# Fitting a nanobody to a LexA DNA-binding domain

How do you hold on to a surface where oily rings sit beside positive charges? Burying a ring is usually rewarding, but stripping water from a charge is costly unless it finds a partner. That is the problem posed by our target, a LexA repressor DNA-binding domain-containing protein from unclassified Elusimicrobiota, whose helices mix aromatic side chains with lysines.

Here is the target: MLKFKTYKLHKNILYLIGSSIKKRGFPPTEAEISKYLKISSGSAHYHLKLLKEQGLIKFRYGKSKRNARGLRLR

And here is our starting binder, a nanobody of 119 residues: EVQLLESGGGLVQPGGSLRLSCAASGRTSSLDSMAWFRQAPGKERELVSEIFSNGITLYADSVKGRFTISRDNSKNTLYLQMNSLKPEDTAVYYCNAGGSRGGLWIDYWGQGTLVTVSS

Predicted complex (target, then binder):
Amino acid sequence: MLKFKTYKLHKNILYLIGSSIKKRGFPPTEAEISKYLKISSGSAHYHLKLLKEQGLIKFRYGKSKRNARGLRLR
Amino acid sequence: EVQLLESGGGLVQPGGSLRLSCAASGRTSSLDSMAWFRQAPGKERELVSEIFSNGITLYADSVKGRFTISRDNSKNTLYLQMNSLKPEDTAVYYCNAGGSRGGLWIDYWGQGTLVTVSS
Repeated sequence: MLKFKTYKLHKNILYLIGSSIKKRGFPPTEAEISKYLKISSGSAHYHLKLLKEQGLIKFRYGKSKRNARGLRLR
Repeated sequence: EVQLLESGGGLVQPGGSLRLSCAASGRTSSLDSMAWFRQAPGKERELVSEIFSNGITLYADSVKGRFTISRDNSKNTLYLQMNSLKPEDTAVYYCNAGGSRGGLWIDYWGQGTLVTVSS
């Protein structure tokens, strides 16, 4: 399932989330991840879904919908 | 620097078991995760299993239920218990360890240990 190239991408995503929270006090959006890592928005979304399914990240929700800044490391 | 040394590979019949070890030495306190990869002849290297410092484990679908990753922190040693081995598990198995330091993700690799599953 997880190829070596995808493994490195996942590490880069996890690091970016942690660094953003530490340095800015909030996580990146999916769009910021897409831009920073130079991947399509579809690819960013897909890999965030995989990371969530693997239990490495979670999404926090607002009152009735998903928060754009809801990414959290587990 | 971190050094990784794999051991425990060998020849085993289908249905057999092996336990791989990876001894880590050097500056191991900076490691956030350790993993096993494998590469069969003519194939791309693939992730087999990973264990994170927070205890989360991951497995490739092809090995779930048969392989178990574990770590002995007192010995700085990573293990892979491989049960119900199949010919498709034949590969060189590599230890990987890494961590995030100073804004960079840095990892280390062992030289690999050969596992052959054959009648």

The structures and binding outcomes are all computational estimates, and none has been measured. Numbering runs sequentially along each chain, without an antibody scheme. A script chooses the swaps, always in the nanobody, and we compare each mutant with the baseline, the best design so far.

At the outset, the nanobody's framework residues Phe37, Leu47 and Trp109 cover a patch formed by the target's Leu2, Phe4 and Tyr7. Its binding loops, CDR1, CDR2 and CDR3, reach target residues including Lys11, Tyr15 and Leu56.

## 1. Glutamate 50 to proline

We begin in CDR2, changing glutamate 50 to proline, and the mutant ranks worse. Glu50 lies against the target's Tyr7, hydrogen-bonds to it, and forms a salt bridge with target Lys11. Proline can supply neither polar interaction, and it constrains the backbone too. Either could be why the mutant cannot be placed reliably on the target.

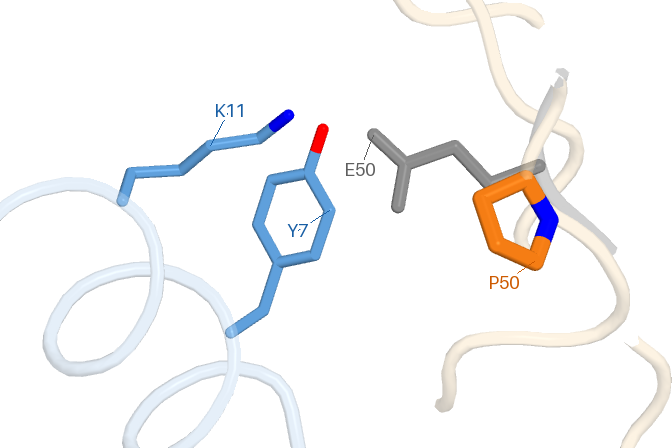
Glutamate 50 to proline, overlaid on the earlier pose near Tyr7 and Lys11, with the old side chain gray, the new one orange and target residues blue. In every panel, a dashed line is a polar contact in that particular model; some don't hold up in repeat predictions, and the text doesn't count them.

## 2. Glycine 103 to glutamate

Changing glycine 103 to glutamate, in CDR3, is predicted to be harmless, with no real gain. The backbone hydrogen bond to the target's Tyr15 survives, and the new side chain forms a salt bridge with target Lys23. Perhaps that pairing only repays the water both charges give up. We keep the baseline.

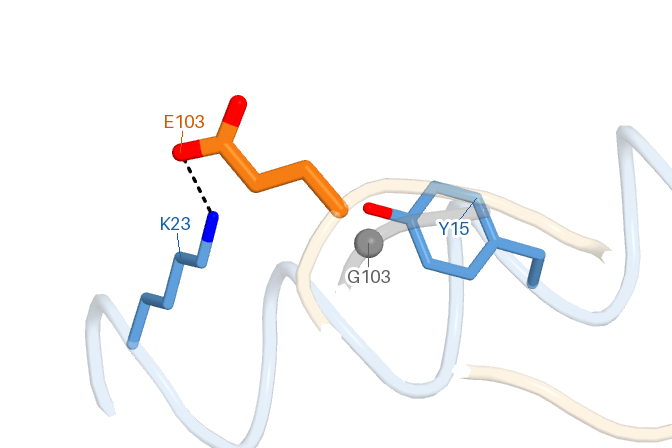
Glycine 103 to glutamate, with the target's Tyr15 and Lys23.

## 3. Alanine 35 to glutamate

Alanine 35 to glutamate, in CDR1, brings a predicted loss. The small alanine only grazes the target's Tyr7, and with glutamate there, no dependable complex emerges. A longer, charged side chain may simply have no room beside that ring.

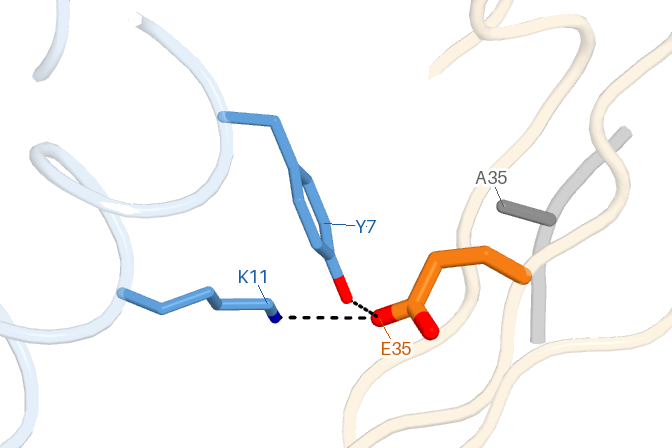
Alanine 35 to glutamate, with the target's Tyr7 and Lys11.

## 4. Phenylalanine 52 to leucine

With phenylalanine 52 changed to leucine in CDR2, predicted affinity rises. The phenylalanine rests on the target's Leu56, whereas leucine just brushes that residue and Lys11. The neighboring Asn54, Ile56 and Leu58 of the binder also give up contacts, while framework Glu44 gains one with target Lys3.

These contacts don't readily explain the gain, though a smaller side chain may let the nanobody settle differently. Leu52 goes into the baseline.

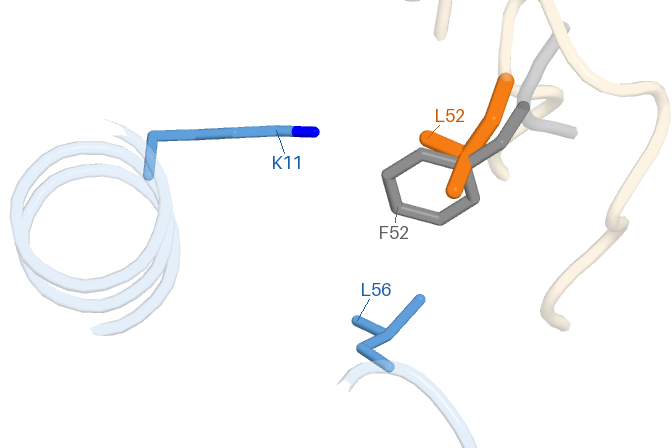
Phenylalanine 52 to leucine, with the target's Lys11 and Leu56.

## 5. Swaps at 33, 58 and 103

Now take serine 33 to arginine, leucine 58 to phenylalanine and glycine 103 to alanine. Together they make a far poorer predicted binder, with no trustworthy pose. In the baseline, Ser33 hydrogen-bonds to the target's Lys11, Leu58 skims Gln54 and Leu56, and the Gly103 backbone bonds to Tyr15. Arginine beside a lysine suggests repulsion, but we cannot separate its effect from the others.

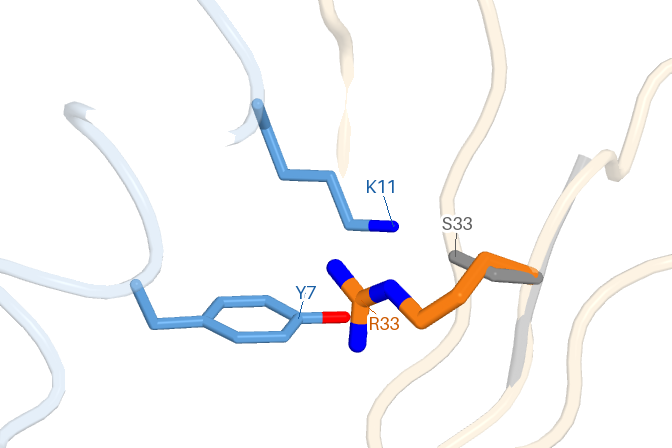
Serine 33 to arginine, overlaid on the earlier pose near the target's Tyr7 and Lys11.

## 6. Swaps at 52, 103 and 104

This mutant combines leucine 52 to phenylalanine, glycine 103 to phenylalanine and leucine 104 to arginine, and it ranks worse. Phe52 returns to the target's Leu56, Phe103 reaches Lys23, and the backbones of both 103 and 104 bond to Tyr15. Meanwhile, binder Glu50 loses its close fit against target Tyr7, and Ser100 its fit against Tyr15. Undoing the helpful swap at 52 may contribute, though the blame could be shared.

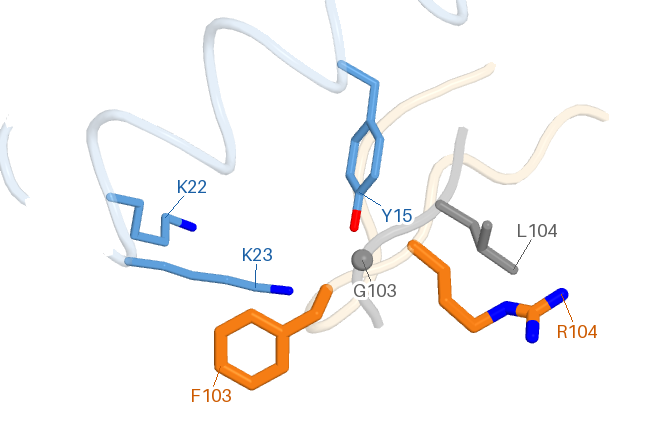
Glycine 103 to phenylalanine and leucine 104 to arginine, with the old binder overlaid on the new pose near the target's Tyr15, Lys22 and Lys23.

## 7. Aspartate 32 to phenylalanine

Aspartate 32 to phenylalanine, in CDR1, is predicted to be very harmful. Asp32 has no lasting contact with the target, yet the mutant's placement becomes uncertain. Contacts offer no explanation here. The aspartate might support the loop's shape, or its charge might suit this lysine-rich target.

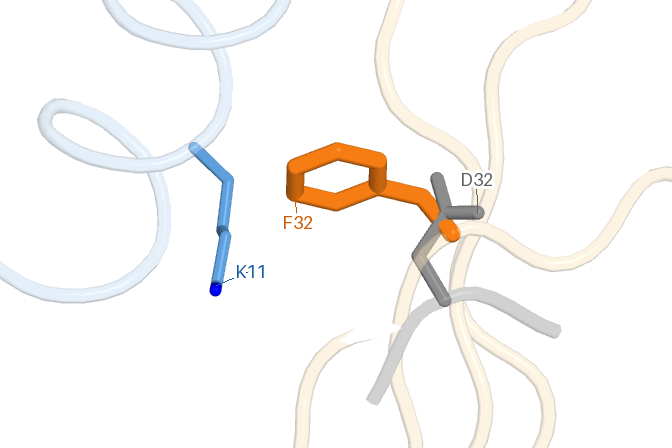
Aspartate 32 to phenylalanine, with the target's Lys11.

## 8. Glutamate 50 to leucine

When glutamate 50 becomes leucine, predicted affinity falls sharply. The hydrogen bond to the target's Tyr7 and the salt bridge to Lys11 disappear, and the nanobody adopts a different pose, with Leu50 only glancing off target Lys11 and Leu14. Leucine lacks proline's backbone constraint, so the two results together point to the missing carboxylate.

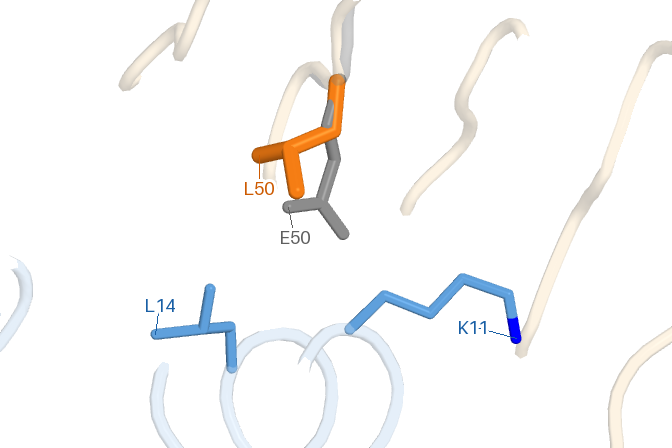
Glutamate 50 to leucine, with the old binder overlaid on the new pose near the target's Lys11 and Leu14.

## 9. Swaps at 52, 58 and 96

Leucine 52 to tyrosine, leucine 58 to glutamine and asparagine 96 to tyrosine leave predicted affinity about level. All three replace faint contacts with closer ones. Tyr52 hydrogen-bonds to the target's Lys11 and leans on Leu56, Gln58 bonds to the backbone of target Gln54, and Tyr96 meets target Phe4 and Tyr7. A busier interface need not rank higher, and the baseline stays.

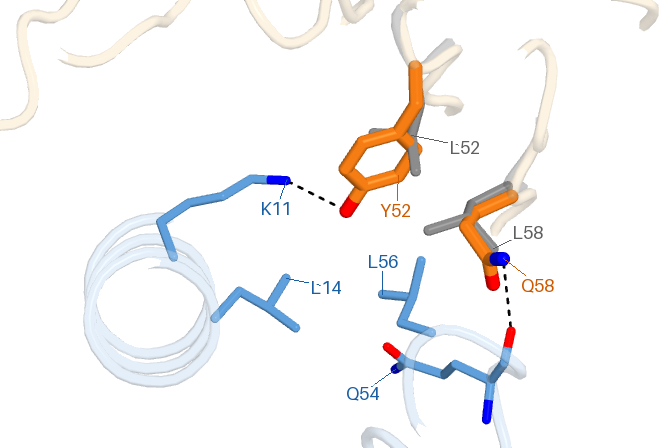
Leucine 52 to tyrosine and leucine 58 to glutamine, with the target's Lys11, Leu14, Gln54 and Leu56.

## 10. Tryptophan 105 to methionine

Changing tryptophan 105 to methionine, in CDR3, gives a large predicted loss. The tryptophan lies against the target's Lys8 and Lys11, and without it no convincing pose is found. A broad aromatic face suits lysines, since it can cover their hydrocarbon stems and attract their charges. A thin, flexible methionine is probably a weak substitute.

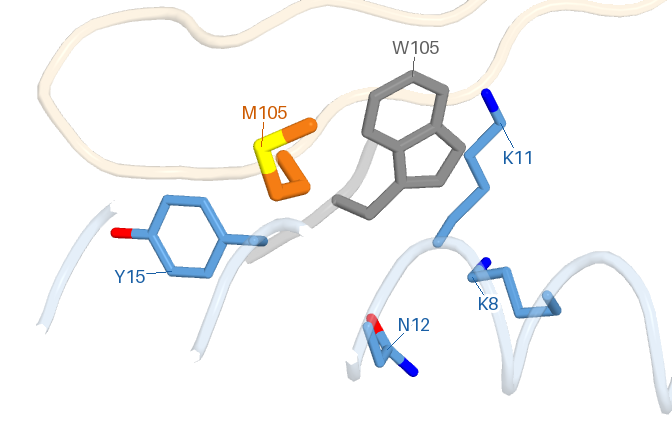
Tryptophan 105 to methionine, overlaid on the earlier pose near the target's Lys8, Lys11, Asn12 and Tyr15.

## 11. Serine 33 to glycine

Serine 33 to glycine makes a poorer predicted binder. The serine's hydrogen bond to the target's Lys11 goes, leaving glycine faintly in touch with Tyr15. CDR3 picks up target Tyr36, but framework Leu47 loses its backbone hydrogen bond to target Leu2, and Glu44 leaves Lys3. The little hydroxyl may help position the whole nanobody.

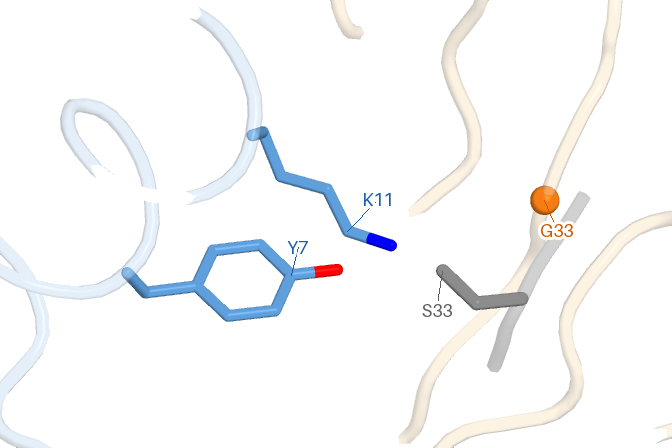
Serine 33 to glycine, with the target's Tyr7 and Lys11.

## 12. Glycine 103 to phenylalanine

On its own, glycine 103 to phenylalanine is predicted to be harmful. The ring spreads across the target's Leu16, Ser19, Ser20, Lys23 and Tyr36, but the backbone bond to Tyr15 is gone. Framework Glu44 and Glu46 also lose hold of target Lys3 and Met1. Glutamate is tolerated here, so glycine is not essential. Accommodating this rigid ring may instead pull the binder away at the other end.

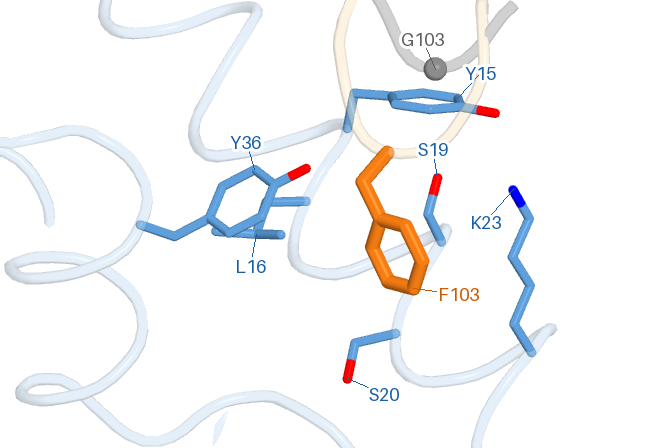
Glycine 103 to phenylalanine, with the target's Tyr15, Leu16, Ser19, Ser20, Lys23 and Tyr36.

## 13. Swaps at 58, 103 and 107

Next come leucine 58 to isoleucine, glycine 103 to asparagine and aspartate 107 to glutamate, and the mutant ranks far worse. In the baseline, Asp107 touches the target's Phe4 and forms a salt bridge with Lys8, Gly103 bonds to Tyr15, and Leu58 makes only light contact. The swaps look modest, but they leave no reliable pose, and we cannot tell which is responsible.

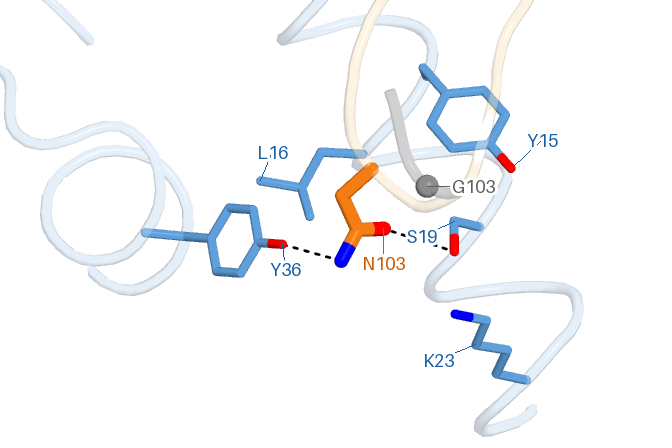
Glycine 103 to asparagine, with the target's Tyr15, Leu16, Ser19, Lys23 and Tyr36.

## 14. Swaps at 100, 103 and 107

Serine 100 to phenylalanine, glycine 103 to leucine and aspartate 107 to serine together bring a predicted gain. Phe100 keeps the serine's contact with the target's Tyr15 and extends to Lys11. Leu103 trades a backbone hydrogen bond for nonpolar contact with Tyr15. Ser107 stays against target Phe4 without the salt bridge to Lys8, and binder Ser33 shifts its hydrogen bond from Lys11 to Tyr7.

Better cover for Tyr15 is a plausible reason, but the credit belongs to the set. All three swaps join the baseline.

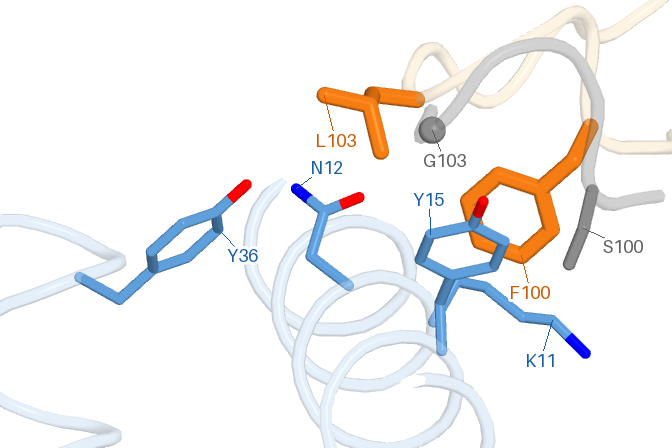
Serine 100 to phenylalanine and glycine 103 to leucine, with the target's Lys11, Asn12, Tyr15 and Tyr36.

## 15. Swaps at 50, 52 and 103

With glutamate 50 to arginine, leucine 52 to phenylalanine and leucine 103 to tyrosine, predicted affinity falls steeply. No credible complex forms in the model. Arginine puts a positive charge where Glu50 pairs with the target's Lys11, which makes it a natural suspect. But we have also restored the less favored ring at 52 and replaced the leucine touching target Tyr15, so the cause is not isolated.

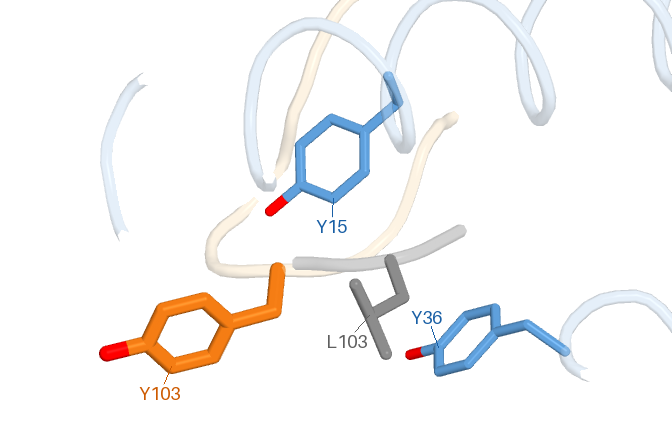
Leucine 103 to tyrosine, overlaid on the earlier pose near the target's Tyr15 and Tyr36.

## 16. Tryptophan 105 to methionine

On the present baseline, tryptophan 105 to methionine ranks far worse again. This time we have a pose to inspect. Methionine keeps the tryptophan's contacts with the target's Tyr7, Lys8 and Lys11, reaches Phe4, and bonds through its backbone to Asn12, while binder Ser107 slips off Phe4. That hardly accounts for so large a loss. Presumably, touching the same residues cannot replace the fit of a flat, rigid ring.

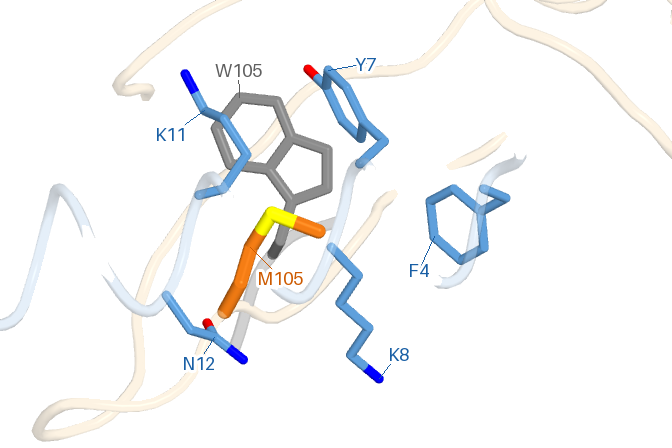
Tryptophan 105 to methionine, with the target's Phe4, Tyr7, Lys8, Lys11 and Asn12.

## 17. Serine 30 to aspartate

Serine 30 to aspartate, in CDR1, makes no appreciable difference to the ranking. Neither side chain holds a contact with the target, and a negative charge this far from a partner seems to add little. We stay with serine.

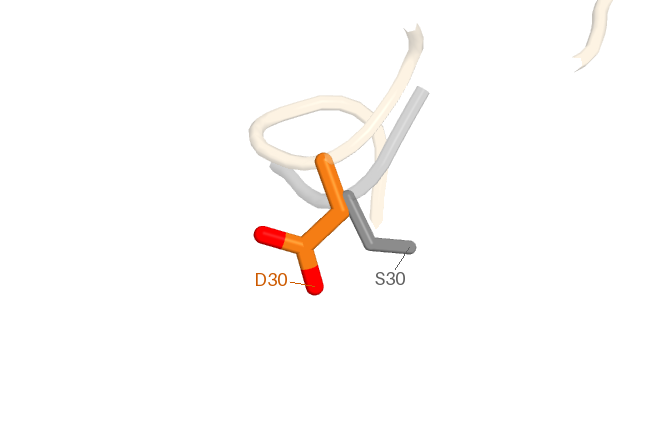
Serine 30 to aspartate, with no target residue near enough to draw.

## 18. Phenylalanine 100 to glutamine

Phenylalanine 100 to glutamine is predicted to be helpful. Glutamine gives up the ring's contact with the target's Lys11, but stays against Tyr15 and adds a hydrogen bond to Asn12. Binder Leu103 now bonds to Asn12 through its backbone and reaches target Leu16 as well. Glutamine seems to suit this mixed surface, with a stem for the ring and an amide for the polar neighbor. Gln100 enters the baseline.

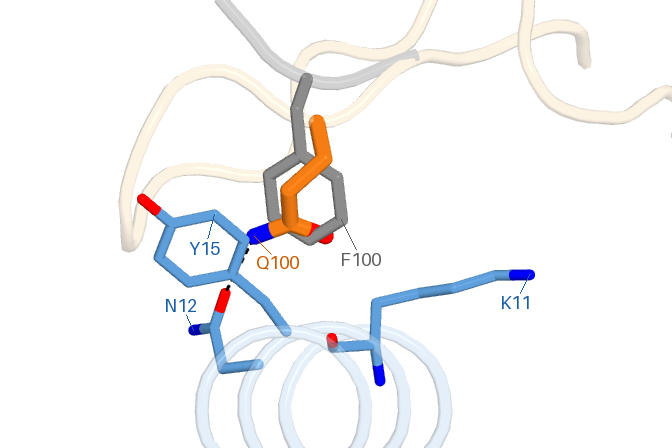
Phenylalanine 100 to glutamine, with the target's Lys11, Asn12 and Tyr15.

## 19. Aspartate 32 to phenylalanine

Here, aspartate 32 to phenylalanine yields a poorer predicted binder, though the loss is smaller than before. Neither residue engages the target steadily, but neighboring Ser33 loses its hydrogen bond to target Tyr7. That fits an indirect role for Asp32 in arranging CDR1, and we keep it.

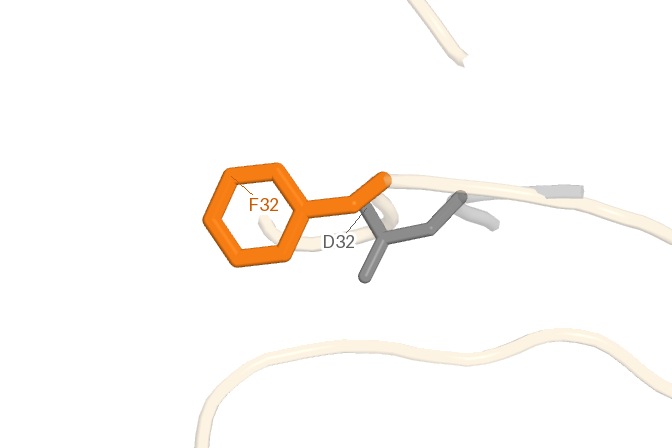
Aspartate 32 to phenylalanine, with no target residue near enough to draw.

## What this target wants

Our best design is mutant 18, which carries Leu52, Gln100, Leu103 and Ser107. It ranks far better than the start, and its interface is predicted with confidence.

Its sequence is: EVQLLESGGGLVQPGGSLRLSCAASGRTSSLDSMAWFRQAPGKERELVSEILSNGITLYADSVKGRFTISRDNSKNTLYLQMNSLKPEDTAVYYCNAGGQRGLLWISYWGQGTLVTVSS

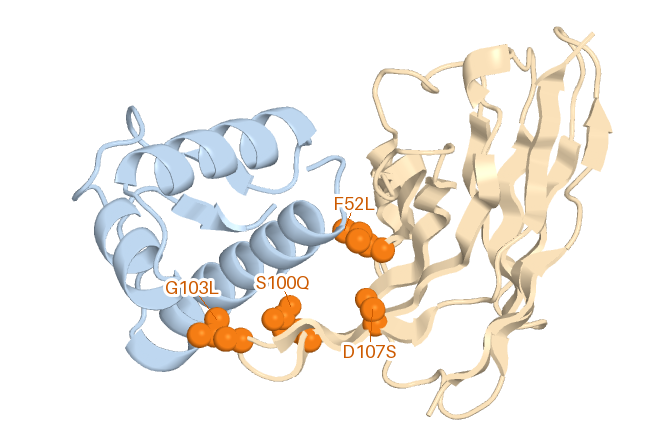
The whole final complex, with the target pale blue, the binder pale orange and the side chains that differ from the start as orange spheres.

The predictions favor a nonpolar cover for the target's Leu2, Phe4 and Tyr7, supplied by the binder's Phe37, Leu47 and Trp109, although those positions are never varied here. They favor glutamate at 50 to pair with target Tyr7 and Lys11, a small hydrogen-bonding serine at 33, and tryptophan at 105 across target Tyr7, Lys8 and Lys11.

Around the target's Asn12, Tyr15 and Leu16, they favor glutamine at 100 with leucine at 103. That leucine, like the serine at 107, is supported only as part of a combination. At 52, leucine is preferred to phenylalanine.

On the same predictions, avoid removing the carboxylate at 50 or the ring at 105, putting glutamate at 35, or placing phenylalanine at 32 or 103. And be wary of extra contacts for their own sake: this target appears to reward side chains that fit its rings and lysines while leaving the rest of the nanobody well seated.